Substitutions in a minibinder against a bacterial four-helix bundle protein

The target was a four-helix bundle protein from bacteria, and the sequence used may represent a single domain of it.

Target sequence: MAGNSNFQKIGDLFQGPSGPKPPAYQWQDLALKIIADLNVPNYKRNSVFKICKENSRELVEKCLDDTKELATGESWKYFFKLAAKKK

The site combined helical surface with a loop. It included nonpolar target residues (Ile10, Leu13, Phe14, Trp27, Leu32, Phe49), the stretch from Lys21 to Ala24, and a polar, positively charged patch (Asn42, Tyr43, Arg45, Asn46, Lys50, Lys53). The binder was an 80-residue minibinder with three helices.

Starting design: NDDDNEVVDESLLDIIIEMVLAYFHTLGDPRLALEIVQDLKKHYERKYAREGDPLILKIVNNLKEMDKALKKIVKKMEAQ

Every structure and every statement about binding here came from computational prediction, not from measurement. Each candidate was made from, and compared with, the best design up to that point, called the template. Substituted positions always belong to the binder.

1. Glutamate in place of Leu32, in helix 2, was predicted to make the binder hold far more tightly. The leucine had only grazed target Arg45, whereas the glutamate formed a salt bridge with it. A negative charge beside this arginine probably suited the site better than a hydrocarbon side chain. Elsewhere, binder Asn62 reached target Ile10, and binder Tyr23 stopped resting against Arg45. This candidate became the template.

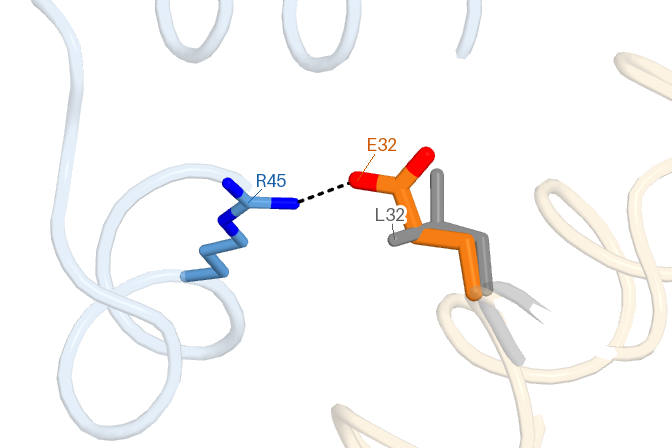
Glutamate in place of binder Leu32 beside target Arg45, with the old side chain in gray, the new one in orange and the target in blue. Here and below, any dashes link polar atoms that lie close in one sampled model; only those that persist from model to model count as bonds in the text.

2. With phenylalanine in place of Leu70, in helix 3, computed binding went down sharply. Both side chains lay against target Phe14, but the binder lost contacts from Ile17 to target Ile10, His25 to target Pro22, and Leu27 to target Leu32. The larger, rigid ring may have displaced helix 1, which carried all of these residues. Leu70 was retained.

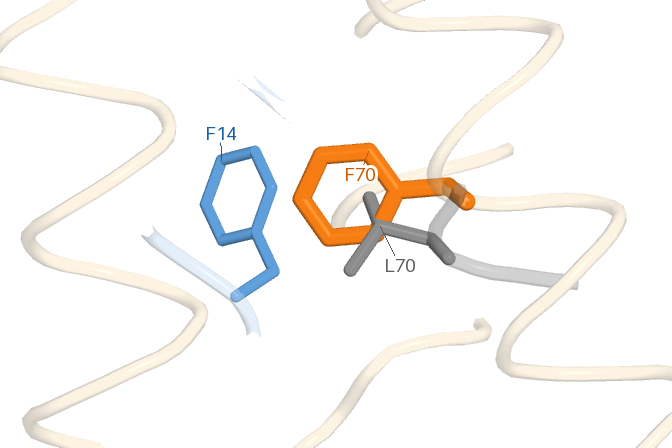
Phenylalanine in place of binder Leu70, with target Phe14.

3. Isoleucine in place of Glu32 was expected to reduce affinity greatly. The salt bridge to target Arg45 disappeared, and the isoleucine found no lasting partner. Binder His25 also lost its hydrogen bond to the backbone of target Leu13. Both nonpolar residues tried here fared much worse than glutamate, which pointed to the charge as the useful feature. Glu32 stayed.

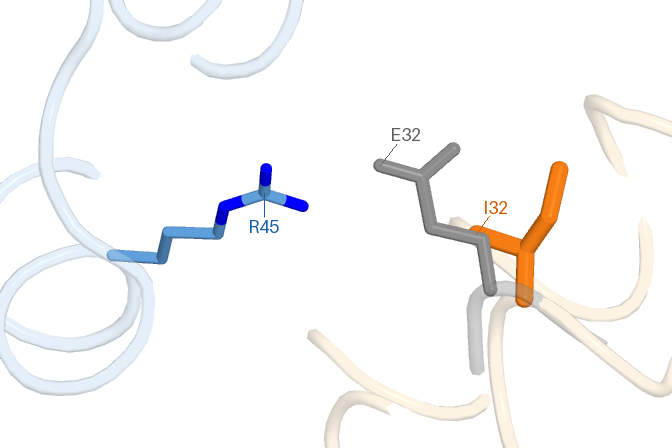
Isoleucine in place of binder Glu32, with target Arg45.

4. Glycine in place of Leu12 and glutamine in place of Leu13, both in helix 1, left computed binding about the same. Leu12 had only brushed target Asn46, and neither binder Leu13 nor the new residues engaged the target consistently. These positions seemed peripheral enough to tolerate the loss of their nonpolar side chains. The substitutions were not adopted.

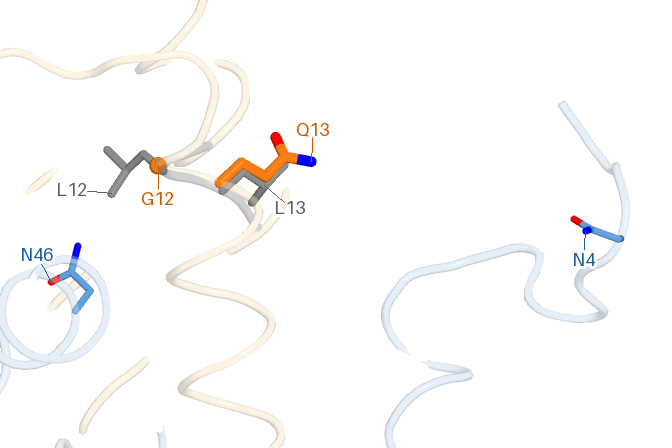
Glycine in place of binder Leu12 and glutamine in place of binder Leu13, with target Asn4 and Asn46.

5. The candidate with leucine in place of Met66, in helix 3, was about as likely to bind as the template, by the model. Leucine met target Ile10 and Phe14 just as methionine had, although a few contacts shifted elsewhere. Either medium-sized nonpolar side chain apparently served against this hydrophobic surface. The template kept methionine.

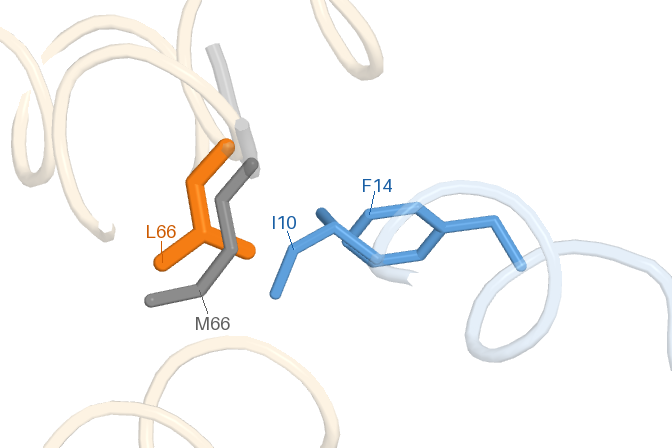
Leucine in place of binder Met66, with target Ile10 and Phe14.

6. Leucine in place of Glu35, in helix 2, was predicted to make the design bind more weakly. Each side chain made only glancing contact with target Asn42, so the contacts did not explain the result. Removing a negative charge near a positive part of the target was one possible cause. Glu35 was kept.

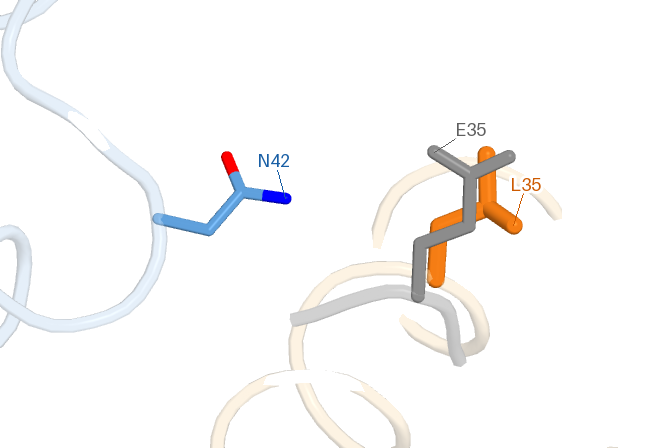
Leucine in place of binder Glu35, with target Asn42.

7. Valine in place of Leu40 (helix 2), together with methionine in place of Ile73 (helix 3), sent computed binding far down. Leu40 had leaned on target Tyr43, but the shorter valine only skimmed target Asn42. Ile73 had sat against target Phe14, which methionine hardly reached. Nonpolar contact thinned in both places, and the blame could not be divided between them. The template was unchanged.

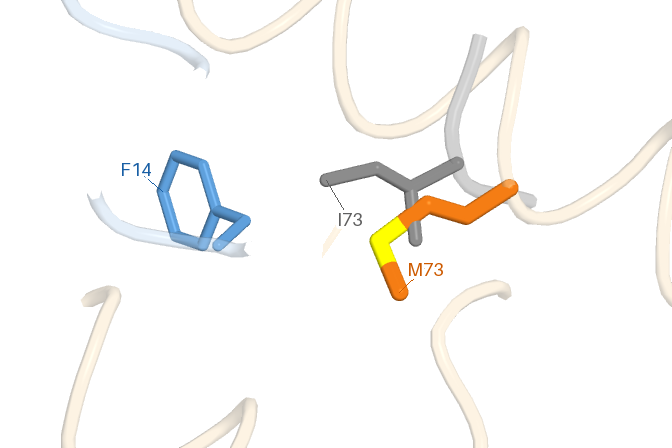
Methionine in place of binder Ile73, with target Phe14.

8. Glutamate in place of Asp2, in the N-terminal loop, made no appreciable difference to expected affinity. The aspartate had lightly touched target Tyr43, Lys44, Trp76 and Lys77, while the glutamate settled against nothing. The charge was preserved, and those faint contacts probably mattered little. Asp2 remained.

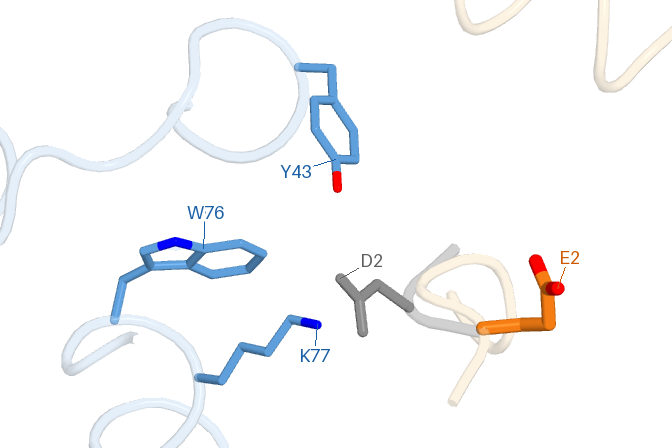
Glutamate in place of binder Asp2, with target Tyr43, Trp76 and Lys77.

9. A candidate with alanine in place of Leu40 and tryptophan in place of Met77, in helix 3, was far less likely to bind, by the model. Alanine did not reach target Tyr43, and position 77 stayed clear of the target with either side chain. As with valine, shortening residue 40 removed the tyrosine contact, although the bulky tryptophan could also have disturbed the binder itself. Neither was carried forward.

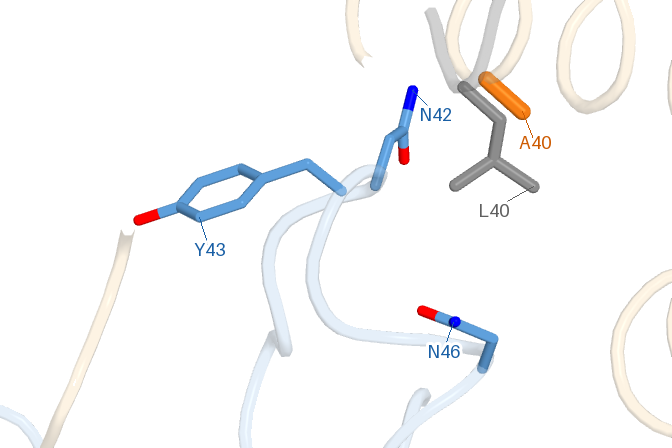
Alanine in place of binder Leu40, with target Asn42, Tyr43 and Asn46.

10. Arginine in place of Leu40, combined with asparagine in place of Leu70, was expected to reduce affinity severely. The model could not place this binder reliably, so its new contacts were unknown. The leucines had lain against target Tyr43 and Phe14, respectively. Polar replacements plausibly suited these rings poorly, and the arginine added positive charge near an already positive patch. Both leucines stayed.

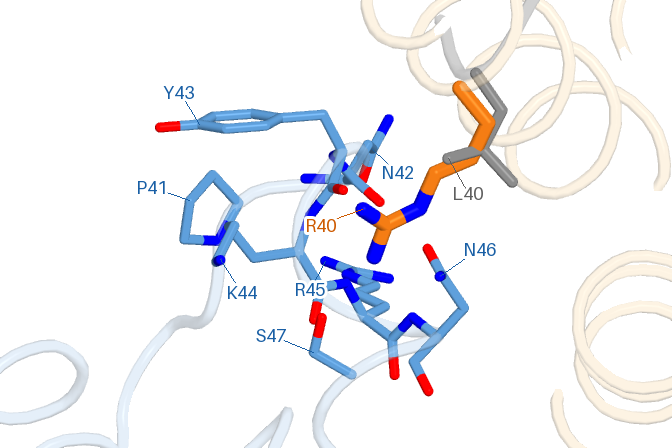
Arginine in place of binder Leu40, laid onto the template's pose, with target Pro41 through Ser47.

11. Computed binding fell steeply with phenylalanine in place of Leu27, in helix 1. The ring still touched target Leu32, as the leucine had. However, binder His25 lost both its hydrogen bond to the target Leu13 backbone and its contact with target Pro22. The added bulk may have shifted this end of the helix against the target loop. The substitution was dropped.

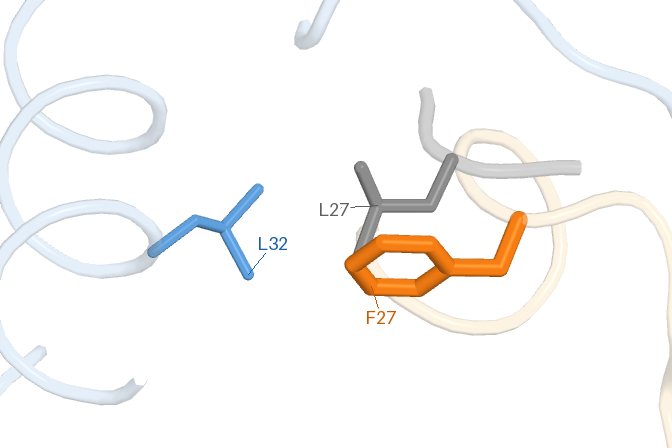
Phenylalanine in place of binder Leu27, with target Leu32.

12. With asparagine in place of His25, in helix 1, the binder was predicted to bind much more weakly. Histidine had hydrogen-bonded to the backbone of target Leu13 and rested against target Lys21 and Pro22. Asparagine kept only a faint contact with Lys21. Although it can form hydrogen bonds, it probably lacked the reach and ring surface that this spot favored. His25 was retained.

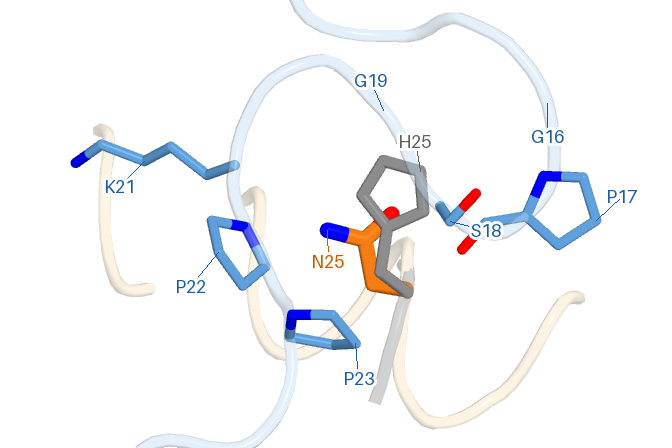
Asparagine in place of binder His25, with target Gly16, Pro17, Ser18, Gly19, Lys21, Pro22 and Pro23.

13. Alanine in place of Leu21 (helix 1) and proline in place of Ile36 (helix 2) were together expected to cut affinity greatly. Leu21 had nestled against target Leu13 and Phe14, whereas alanine scarcely reached Leu13. Proline made firmer contact with target Asn42 than isoleucine had, but the salt bridge from binder Glu32 to target Arg45 was lost. Reduced hydrophobic contact, a helix distorted by proline, or both could have been responsible. The template stood.

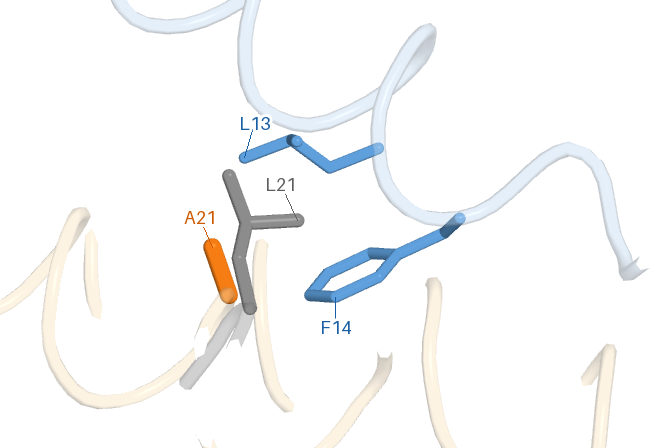
Alanine in place of binder Leu21, with target Leu13 and Phe14.

14. Tyrosine in place of Phe24 (helix 1), along with alanine in place of Leu70, made binding much less likely, by the model. Phe24 had contacted target Phe14, Gly16 and Pro17. Tyrosine stayed against Phe14 and hydrogen-bonded to the backbone of Phe14 and Gly16, while Ala70 nearly lost touch with Phe14. The tyrosine's own effect was not isolated, but every candidate that replaced Leu70 had fared badly, suggesting a close fit for leucine. Neither substitution was kept.

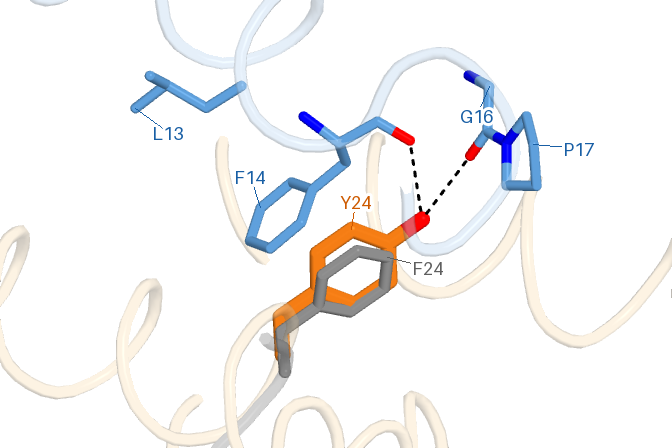
Tyrosine in place of binder Phe24, with target Leu13, Phe14, Gly16 and Pro17.

15. For glycine in place of Met19 (helix 1) plus threonine in place of Glu65 (helix 3), computed binding went far down. No dependable arrangement of the complex emerged. Met19 had stretched across target Arg45, Asn46 and Phe49, and Glu65 had lain against target Ile10. Glycine removed a central side chain and tends to loosen helices, making it a plausible cause, though threonine may have contributed. The template was unchanged.

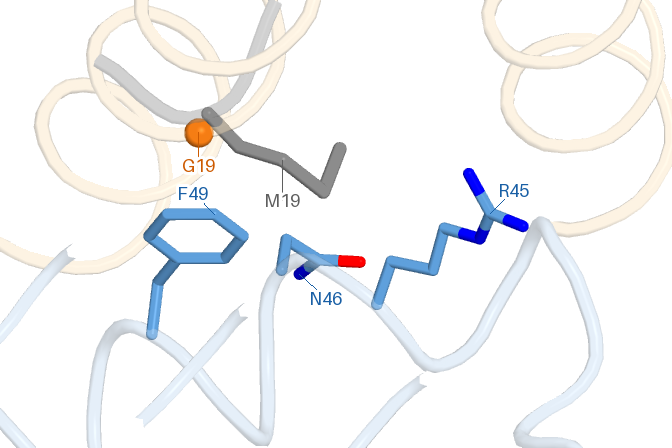
Glycine in place of binder Met19, with target Arg45, Asn46 and Phe49.

16. Leucine in place of Ile15 (helix 1), paired with histidine in place of Glu65, was predicted to weaken binding greatly. Ile15 had contacted target Asn46, Phe49, Lys50 and Lys53, but the differently branched leucine kept only Phe49 and Lys50. Histidine lost the glutamate's contact with target Ile10. Side-chain shape at 15 or the shorter reach and lost charge at 65 might have accounted for the decline. Both original residues stayed.

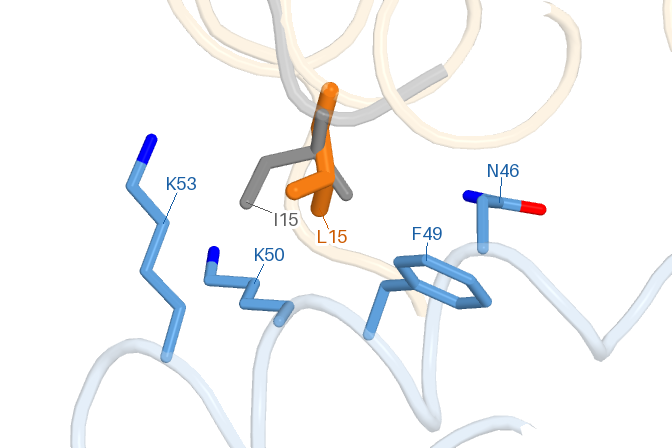
Leucine in place of binder Ile15, with target Asn46, Phe49, Lys50 and Lys53.

17. Phenylalanine in place of Ala22 and tyrosine in place of His25, both in helix 1, were expected to enhance affinity. Alanine had touched only target Phe49, while phenylalanine also reached target Ala24, Gln28 and Leu32, apparently filling spare room. Tyrosine preserved the hydrogen bond to the target Leu13 backbone, added another to the backbone of target Gln15, and still lay against target Pro22. Either or both could have supplied the gain. This candidate became the template.

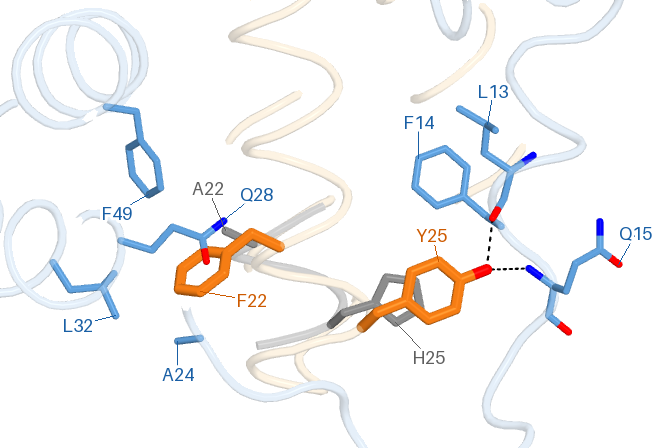
Phenylalanine in place of binder Ala22 and tyrosine in place of binder His25, with target Leu13, Phe14, Gln15, Ala24, Gln28, Leu32 and Phe49.

18. Phenylalanine in place of Tyr25, with valine in place of Ile36, lowered computed binding. The ring lay against target Leu13, Phe14 and Pro22, but without a hydroxyl it made no hydrogen bonds to the target backbone. Valine contacted target Arg45 as isoleucine had. The missing hydrogen bonds were the likelier cause, in keeping with the asparagine result, although valine's part was not separated. Tyr25 and Ile36 were retained.

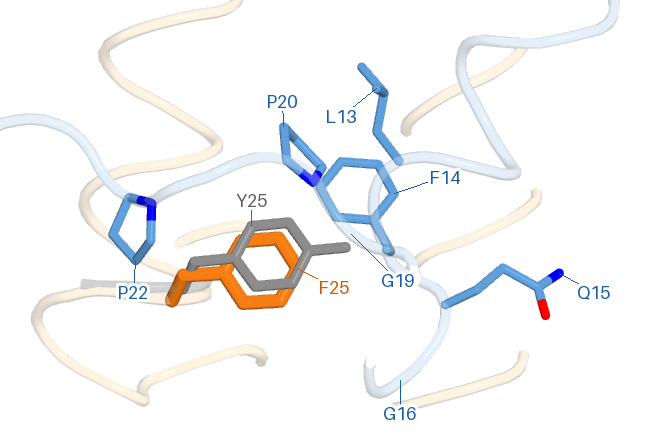
Phenylalanine in place of binder Tyr25, with target Leu13, Phe14, Gln15, Gly16, Gly19, Pro20 and Pro22.

The best design overall was candidate 17, which differed from the start by Phe22, Tyr25 and Glu32. It was predicted to bind far more tightly than the starting design, and its interface was modelled with confidence.

Final design: NDDDNEVVDESLLDIIIEMVLFYFYTLGDPREALEIVQDLKKHYERKYAREGDPLILKIVNNLKEMDKALKKIVKKMEAQ

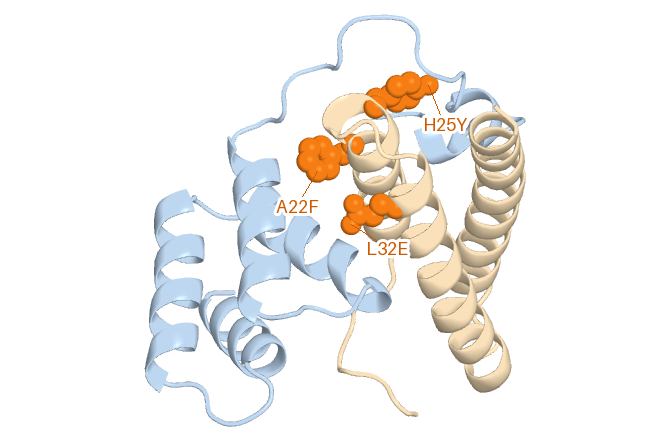
The whole final complex, with the target in pale blue, the binder in pale orange and the side chains that differ from the start as orange spheres.

Against this target, the predictions favored an interface carried by binder helix 1 and supported by the other two helices. They preferred an acidic side chain at binder position 32, facing target Arg45, and at 25 a ring able to hydrogen-bond to the target backbone near Leu13. The best design paired tyrosine at 25 with phenylalanine at 22, which spanned target Ala24, Gln28, Leu32 and Phe49. Around target Phe14 and Ile10, the model favored closely fitted nonpolar residues: leucine at 70, methionine or leucine at 66, and probably Leu21 and Ile73. Binder Ile15, Met19, Leu40 and Glu65 also looked worth keeping, although they were changed only in paired substitutions. Positions 2, 12 and 13 tolerated the changes tried.

The predictions argued against nonpolar replacements for binder Glu32 or Glu35, phenylalanine at 27 or 70, and loss of the backbone hydrogen bond from 25. Candidates that shortened the nonpolar side chains at 19, 21, 40 or 70, or put proline into helix 2, were also predicted to bind much more weakly.